# Ranking minibinder variants against peptidyl-tRNA hydrolase

This site on peptidyl-tRNA hydrolase poses a problem of mixed chemistry. Small residues and bulky hydrophobic ones share a helical surface, with lysines and glutamates nearby. A binder has to cover that uneven patch without stranding charged groups away from water.

The target: MKQVIIVRSDLKMGKGKIAAQACHASIGSFKRTEEDKIRKWELEGSKKVIVSVNSLDELLEIYRAVKEAGISNYLVRDAGHTQIPAGTITCLGIGPDDDEKIDKITGDLKLL

The starting 64-residue minibinder: MSYWERLFLIAVDTFDRLIDNGNITMDELVEVFATGDHDFIDDPNVASALFAAVEYVKRKRERA

Predicted structure:
Amino acid sequence: MKQVIIVRSDLKMGKGKIAAQACHASIGSFKRTEEDKIRKWELEGSKKVIVSVNSLDELLEIYRAVKEAGISNYLVRDAGHTQIPAGTITCLGIGPDDDEKIDKITGDLKLL
Amino acid sequence: MSYWERLFLIAVDTFDRLIDNGNITMDELVEVFATGDHDFIDDPNVASALFAAVEYVKRKRERA
Repeated sequence: MKQVIIVRSDLKMGKGKIAAQACHASIGSFKRTEEDKIRKWELEGSKKVIVSVNSLDELLEIYRAVKEAGISNYLVRDAGHTQIPAGTITCLGIGPDDDEKIDKITGDLKLL
Repeated sequence: MSYWERLFLIAVDTFDRLIDNGNITMDELVEVFATGDHDFIDDPNVASALFAAVEYVKRKRERA
């Protein structure tokens, strides 16, 4: 079991905003995950991987693949208070779910 | 474990990973809450967990 968080590095967000957005994505995806998968993930050590993509199109391609696979997920949209326009999609939280399912979709992405 | 405690631990783990990997410094993390960059978080349970997590990580690293 692992959770993957994808951050758009092309947006050039300040590092504090990246941390807050990544955390929001992690929690949002966790809230949508079945309790039995959460319990297994916690028992296995709550593995979390934070990776990056360079465009909205790349993020949305992964989002569609994750939805088609039936994996719990959450898209983070910025409220527009600072740095970037309101409604901008910044991050995607994925899982927790089986490592093999997630790796099939995200295994080639660069670590943040 | 309560729902809020799970949110708190998730936030602590995320912040620790970002700091340990060199993606952000502790000072940069604290700044996001001082400047209001976190206002995009509408859920008060999420917001309170993030605030508590920043303070916990700060105190933990100051003691090390």

Every structure and outcome here came from computational prediction, with nothing measured at the bench. Each mutant of the binder was made from, and compared with, the best design so far, called the reference.

## Leu18→Phe and Asp43→Leu

This pair was expected to leave affinity about the same. Phe18 kept leucine's contacts with target Ala19 and Ile50 and also reached Ile18, Ala22 and Leu112, while Leu43 gave up a salt bridge to target Lys31. A gain and a loss may have cancelled.

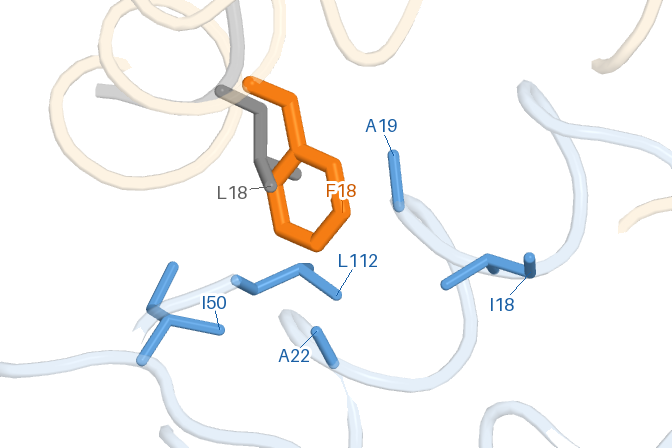
Leu18→Phe, old side chain gray and new orange, with target Ile18, Ala19, Ala22, Ile50 and Leu112 in blue. The close-ups each come from a single predicted structure, whose polar contacts are dashed; a bond that most other predictions lack is treated as absent in the text.

## Arg6→Tyr and Thr14→Trp

Together, these mutations were expected to reduce affinity. Tyr6 replaced salt bridges to target Glu35 and Glu42 with a hydrogen bond to Glu42. Trp14 reached target Ile5, Ser26 and Ile50, but binder Arg17 lost its hydrogen bond to the target's Lys48 backbone, perhaps through crowding.

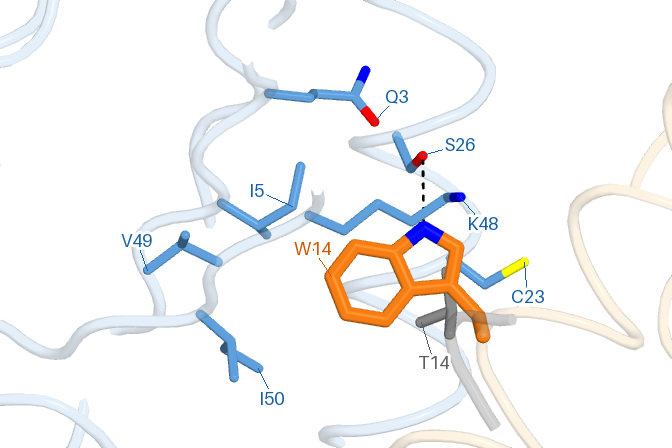
Thr14→Trp with target Ile5, Cys23, Ser26, Lys48 and Ile50.

## Ala11→Phe and Val32→Leu

Predicted affinity hardly moved. Phe11 settled against target Cys23 and Ile27, and Leu32, in the second helix, added target Ala20. However, binder Ile10 lost target Ser26 and Ile27, so packing seemed merely redistributed.

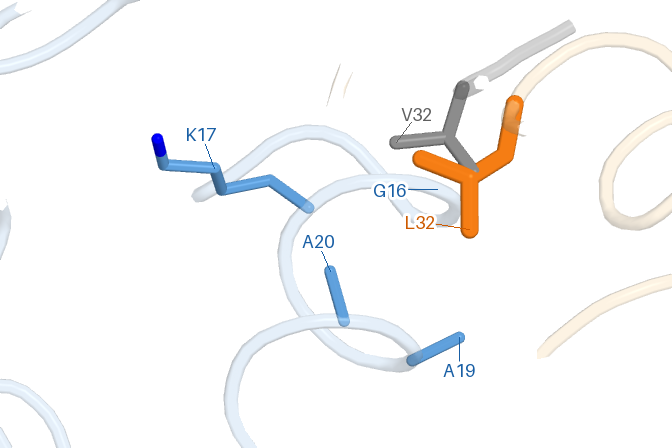
Val32→Leu beside target Gly16, Lys17, Ala19 and Ala20.

## Tyr3→Asp

No real change in affinity was expected. Tyr3, early in the first helix, had rested on target Lys31, whereas aspartate found no lasting partner. The ring's contact appeared dispensable.

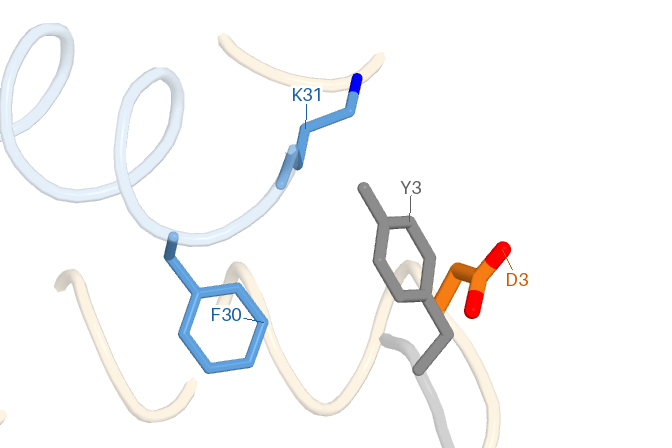
Tyr3→Asp near target Phe30 and Lys31.

## Tyr3→Leu and Leu50→Met

This combination was expected to enhance affinity and became the reference. Leu3 left target Lys31 and only grazed Phe30. In the third helix, Met50 extended leucine's contact with target Cys23 to Ala20 and Ile27. Its flexible, nonpolar chain was the likelier contributor, though neither mutation was tried alone.

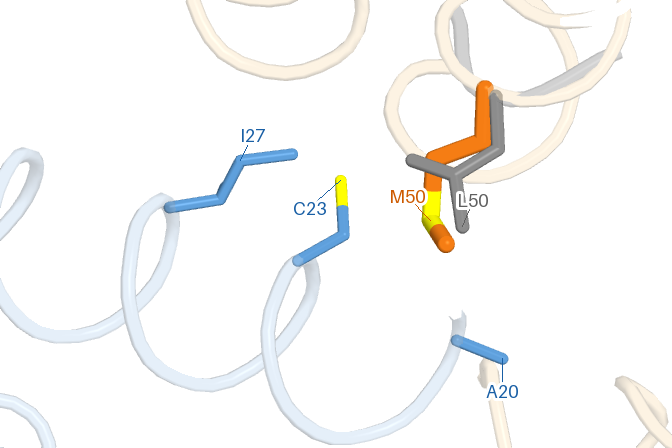
Leu50→Met with target Ala20, Cys23 and Ile27.

## Leu7→Ala and Phe40→Leu

Expected affinity held steady. Ala7 kept target Ile27 but lost Phe30, while Leu40, in a loop, kept target Ala20 and His24 but lost Gln21 and Ala79. A new salt bridge from binder Asp39 to target Lys17 may have compensated.

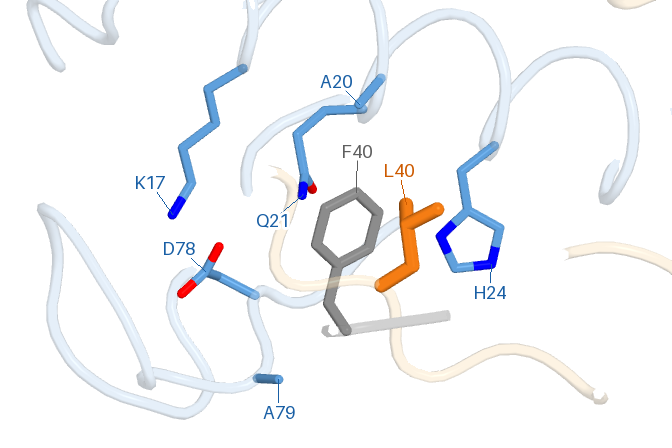
Phe40→Leu near target Ala20, Gln21, His24 and Ala79.

## Thr14→Glu and Phe40→Ser

These mutations were expected to reduce affinity sharply. Glu14 formed a salt bridge with target Lys48 but brought charge against Ala22 and Cys23, where threonine had sat. Ser40 exchanged aromatic packing for hydrogen bonds to target Gln21 and His24. Stripping water from the glutamate may have cost more than the new bonds repaid.

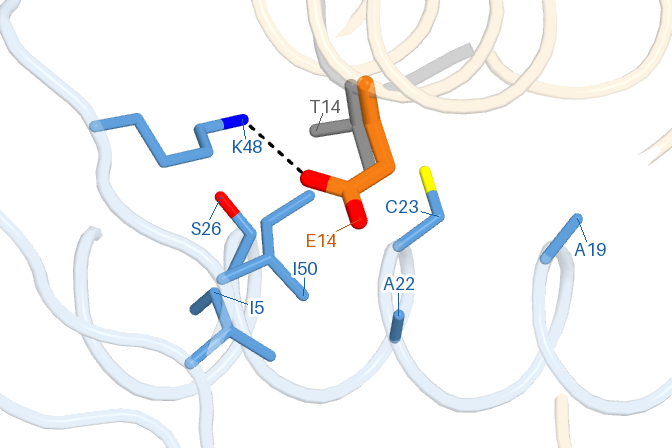
Thr14→Glu among target Ala22, Cys23 and Lys48.

## Ile24→Val

Trimming this loop residue was expected to enhance affinity, and the mutation was carried forward. Valine retained target Lys15 and gained Ala19, suggesting that the shorter branched side chain let the loop sit more snugly.

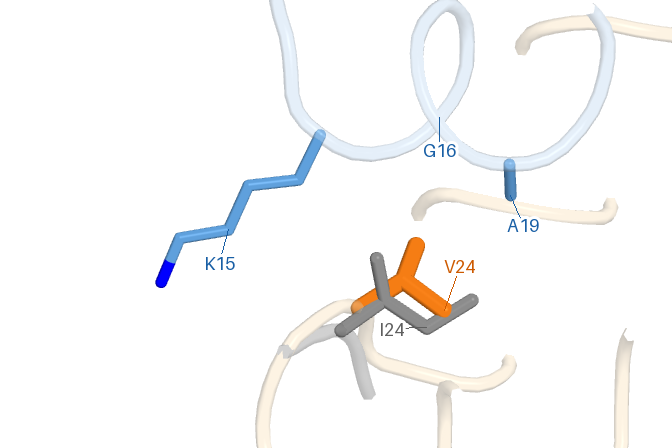
Ile24→Val beside target Lys15, Gly16 and Ala19.

## Val24→Ala

Trimming further reduced predicted affinity. Alanine still touched target Lys15 but no longer reached Ala19. With isoleucine also ranked below valine, this position seemed to prefer an intermediate size.

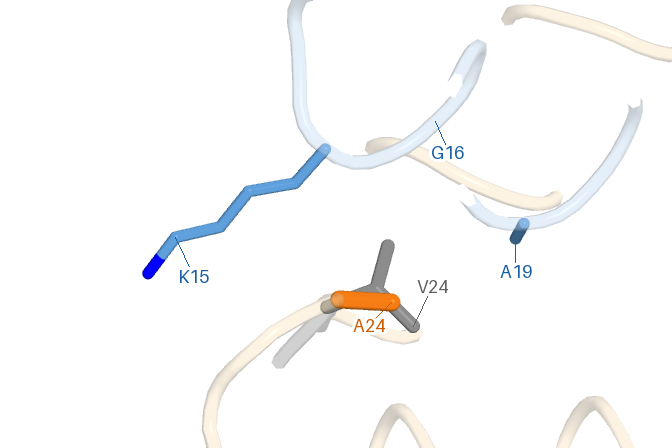
Val24→Ala beside target Lys15, Gly16 and Ala19.

## Leu7→Tyr and Asp39→Gly

Enhanced affinity was predicted, making this mutant the reference. Tyr7 preserved leucine's packing against target Ile27 and Phe30 and added Lys31. Gly39 traded contact with target His81 for a hydrogen bond between its backbone and that of target Ala79. Broader aromatic coverage, a more pliable loop or both could have helped.

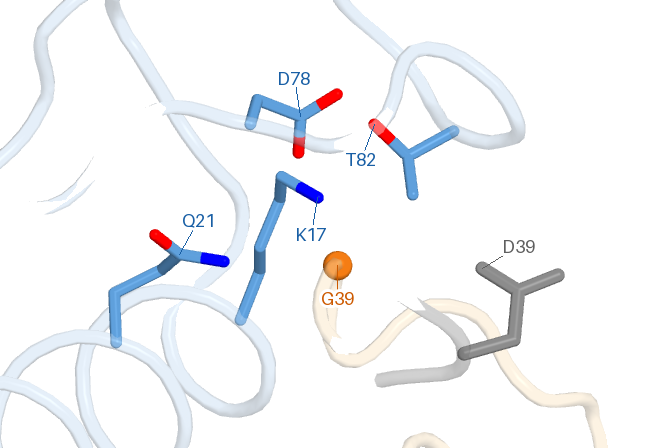
Asp39→Gly, with the old binder overlaid on the new pose, near target Lys17, Gln21, Asp78 and Thr82.

## Ala11→Leu and Gly22→Ser

The pair was expected to reduce affinity. Leu11 met target Cys23 and Ile27, where alanine had only brushed Cys23, but binder Ile10 lost target Ser26. Ser22 gained a hydrogen bond to the target's Leu112 backbone as binder Asn23 lost its own. The new contacts apparently displaced existing ones.

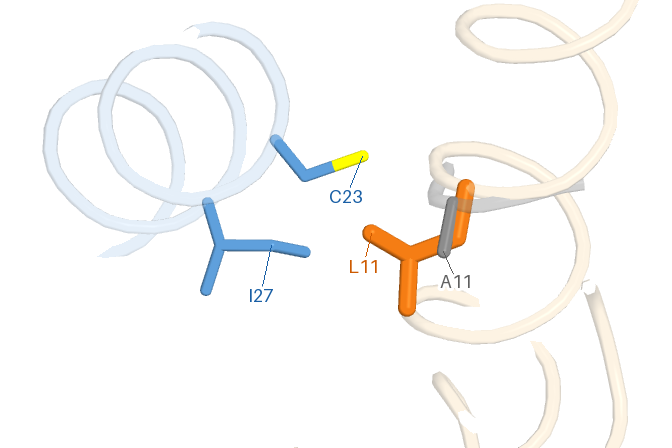
Ala11→Leu with target Cys23 and Ile27.

## Arg6→Phe

This swap was essentially neutral for predicted affinity. Phenylalanine lay against target Phe30 and Glu42, forfeiting arginine's salt bridges to Glu35 and Glu42. Either those bridges contributed little or the ring made up for them.

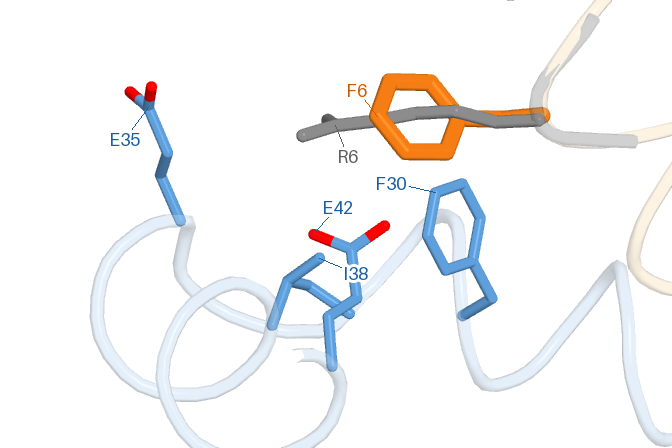
Arg6→Phe near target Phe30, Glu35, Ile38 and Glu42.

## Ala11→Ile and Asp37→Ser

Affinity was expected to fall. Ile11 engaged target Cys23 and Ile27, and binder Ile10 again lost target Ser26. Loop residue Asp37 had hydrogen-bonded to target Lys17 and Gln83, whereas serine made only glancing contact. Either mutation could have been responsible.

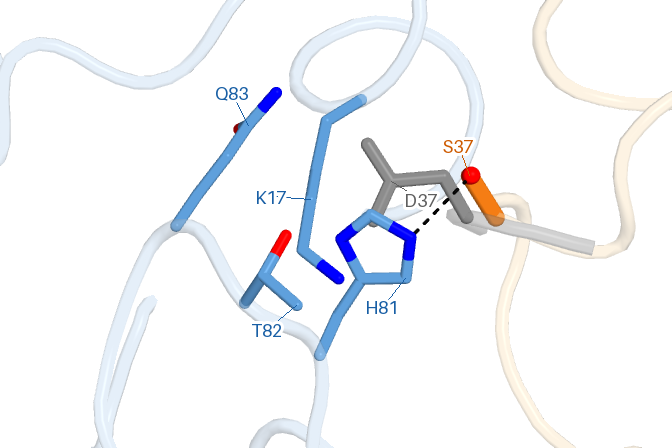
Asp37→Ser with target Lys17, His81, Thr82 and Gln83.

## Asp13→Leu and Val24→Glu

A large reduction in affinity was predicted. Leu13 could not maintain aspartate's salt bridge to target Lys48. Glu24 hydrogen-bonded to the target's Gly16 backbone but placed a charge beside nonpolar Ala19. Both changes plausibly carried a cost.

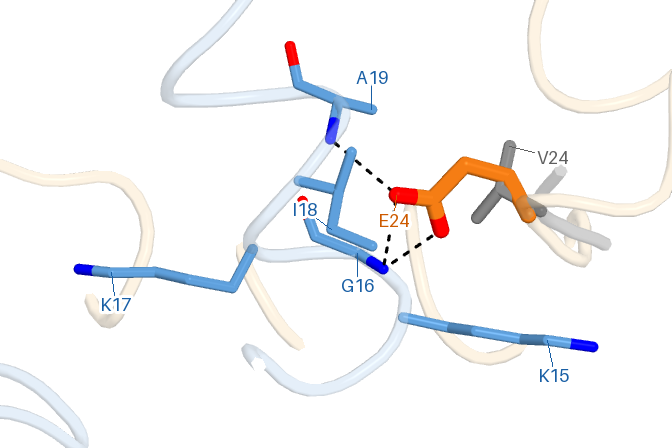
Val24→Glu near target Lys15, Gly16 and Ala19.

## Asn23→Trp and Gly39→Arg

These loop mutations were expected to reduce affinity. Trp23 leaned on target Ile18 and Leu112 without asparagine's hydrogen bond to the latter. Arg39 lost glycine's backbone bond to target Ala79 and scarcely reached His81. Added bulk seemed a poor exchange here.

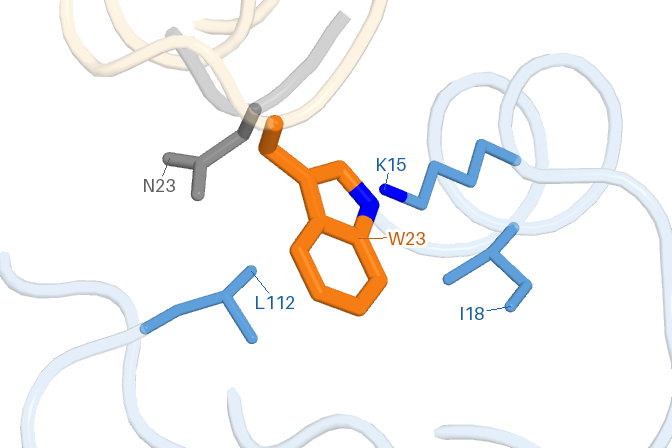
Asn23→Trp among target Lys15, Ile18 and Leu112.

## Phe40→Glu and Ala64→Gln

These mutations were expected to enhance affinity, and both entered the reference. By now Phe40 only skimmed target Ala20 and His24. Glu40 likewise skimmed His24, and the binder's last residue had no stable partner before or after. Binder Met50 gained target His24, but other contacts disappeared, leaving no clear explanation.

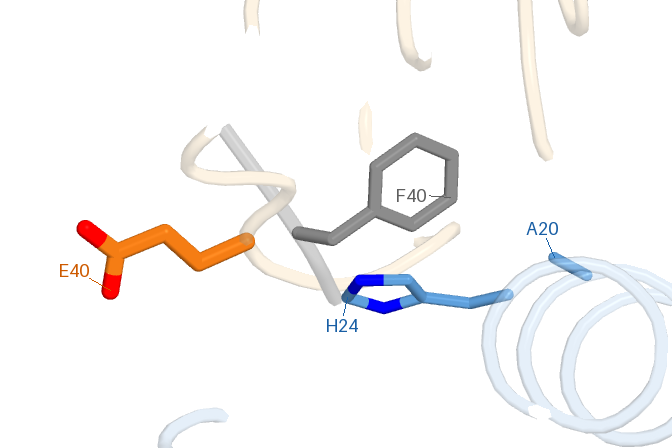
Phe40→Glu near target Ala20 and His24.

## Ile10→Glu and Val32→Tyr

Predicted affinity dropped. Glu10 formed a salt bridge with target Lys48 but surrendered isoleucine's packing against Ser26 and Ile27. Tyr32 added target Ala20, while binder Asp37 and His38 lost backbone hydrogen bonds to the target. Charge on a hydrophobic patch, or a disturbed loop, could account for the result.

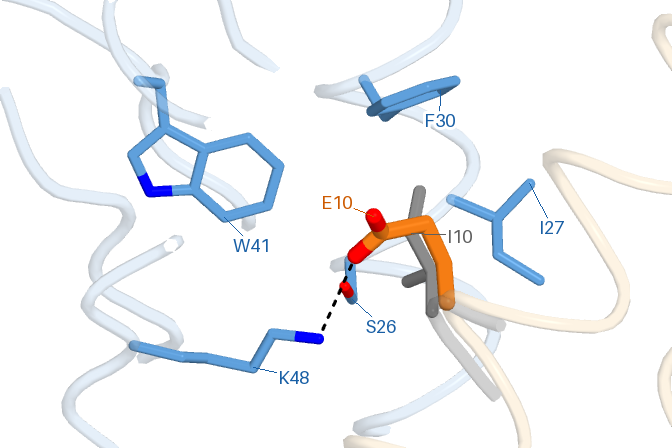
Ile10→Glu with target Ser26, Ile27, Phe30, Trp41 and Lys48.

## Arg6→Tyr and Met50→Ala

This pairing was expected to reduce affinity. Tyr6 again gave up arginine's salt bridges, and Ala50 kept only a trace of methionine's contact with target Ala20, Cys23, His24 and Ile27. Because phenylalanine had been tolerated at binder position 6, losing methionine was the likelier cause.

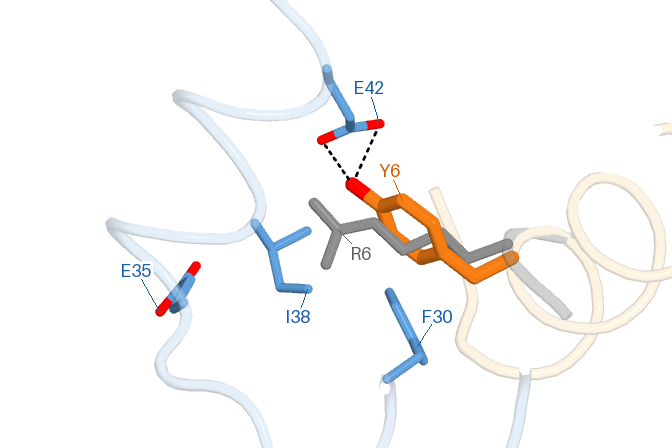
Arg6→Tyr near target Phe30, Glu35, Ile38 and Glu42.

## What this target wants from a binder

The best design carried Tyr3→Leu, Leu7→Tyr, Ile24→Val, Asp39→Gly, Phe40→Glu, Leu50→Met and Ala64→Gln. Its interface was confidently modelled, and its predicted affinity ranked far above the start's.

Its sequence: MSLWERYFLIAVDTFDRLIDNGNVTMDELVEVFATGDHGEIDDPNVASAMFAAVEYVKRKRERQ

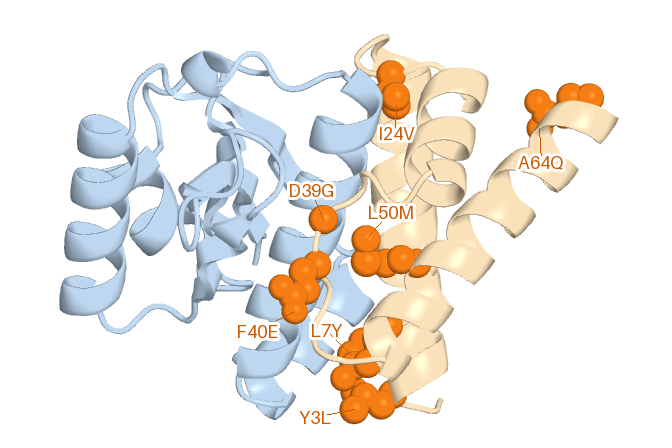
The final complex, target pale blue and binder pale orange, with side chains that differ from the start as orange spheres.

The predictions favored nonpolar coverage of the target helix around Ala19, Cys23, Ile27 and Phe30. Binder Tyr7, Ile10, Phe15 and Leu18 supplied it, along with a long, flexible methionine at 50 and a compact valine at 24, the only improvement isolated by a single mutation.

Around that core, the favored binder kept Asp13 and Arg17 at target Lys48, a small, uncharged Thr14, glycine at 39, and loop hydrogen bonds from Asn23 and Asp37. Binder positions 3 and 6 were more forgiving.

The predictions argued against glutamate at binder positions 10, 14 and 24, and against alanine at 24 or 50, while larger side chains at 11 never accompanied a gain. Apart from alanine at 24, these cautions came from paired mutations and remain inferences.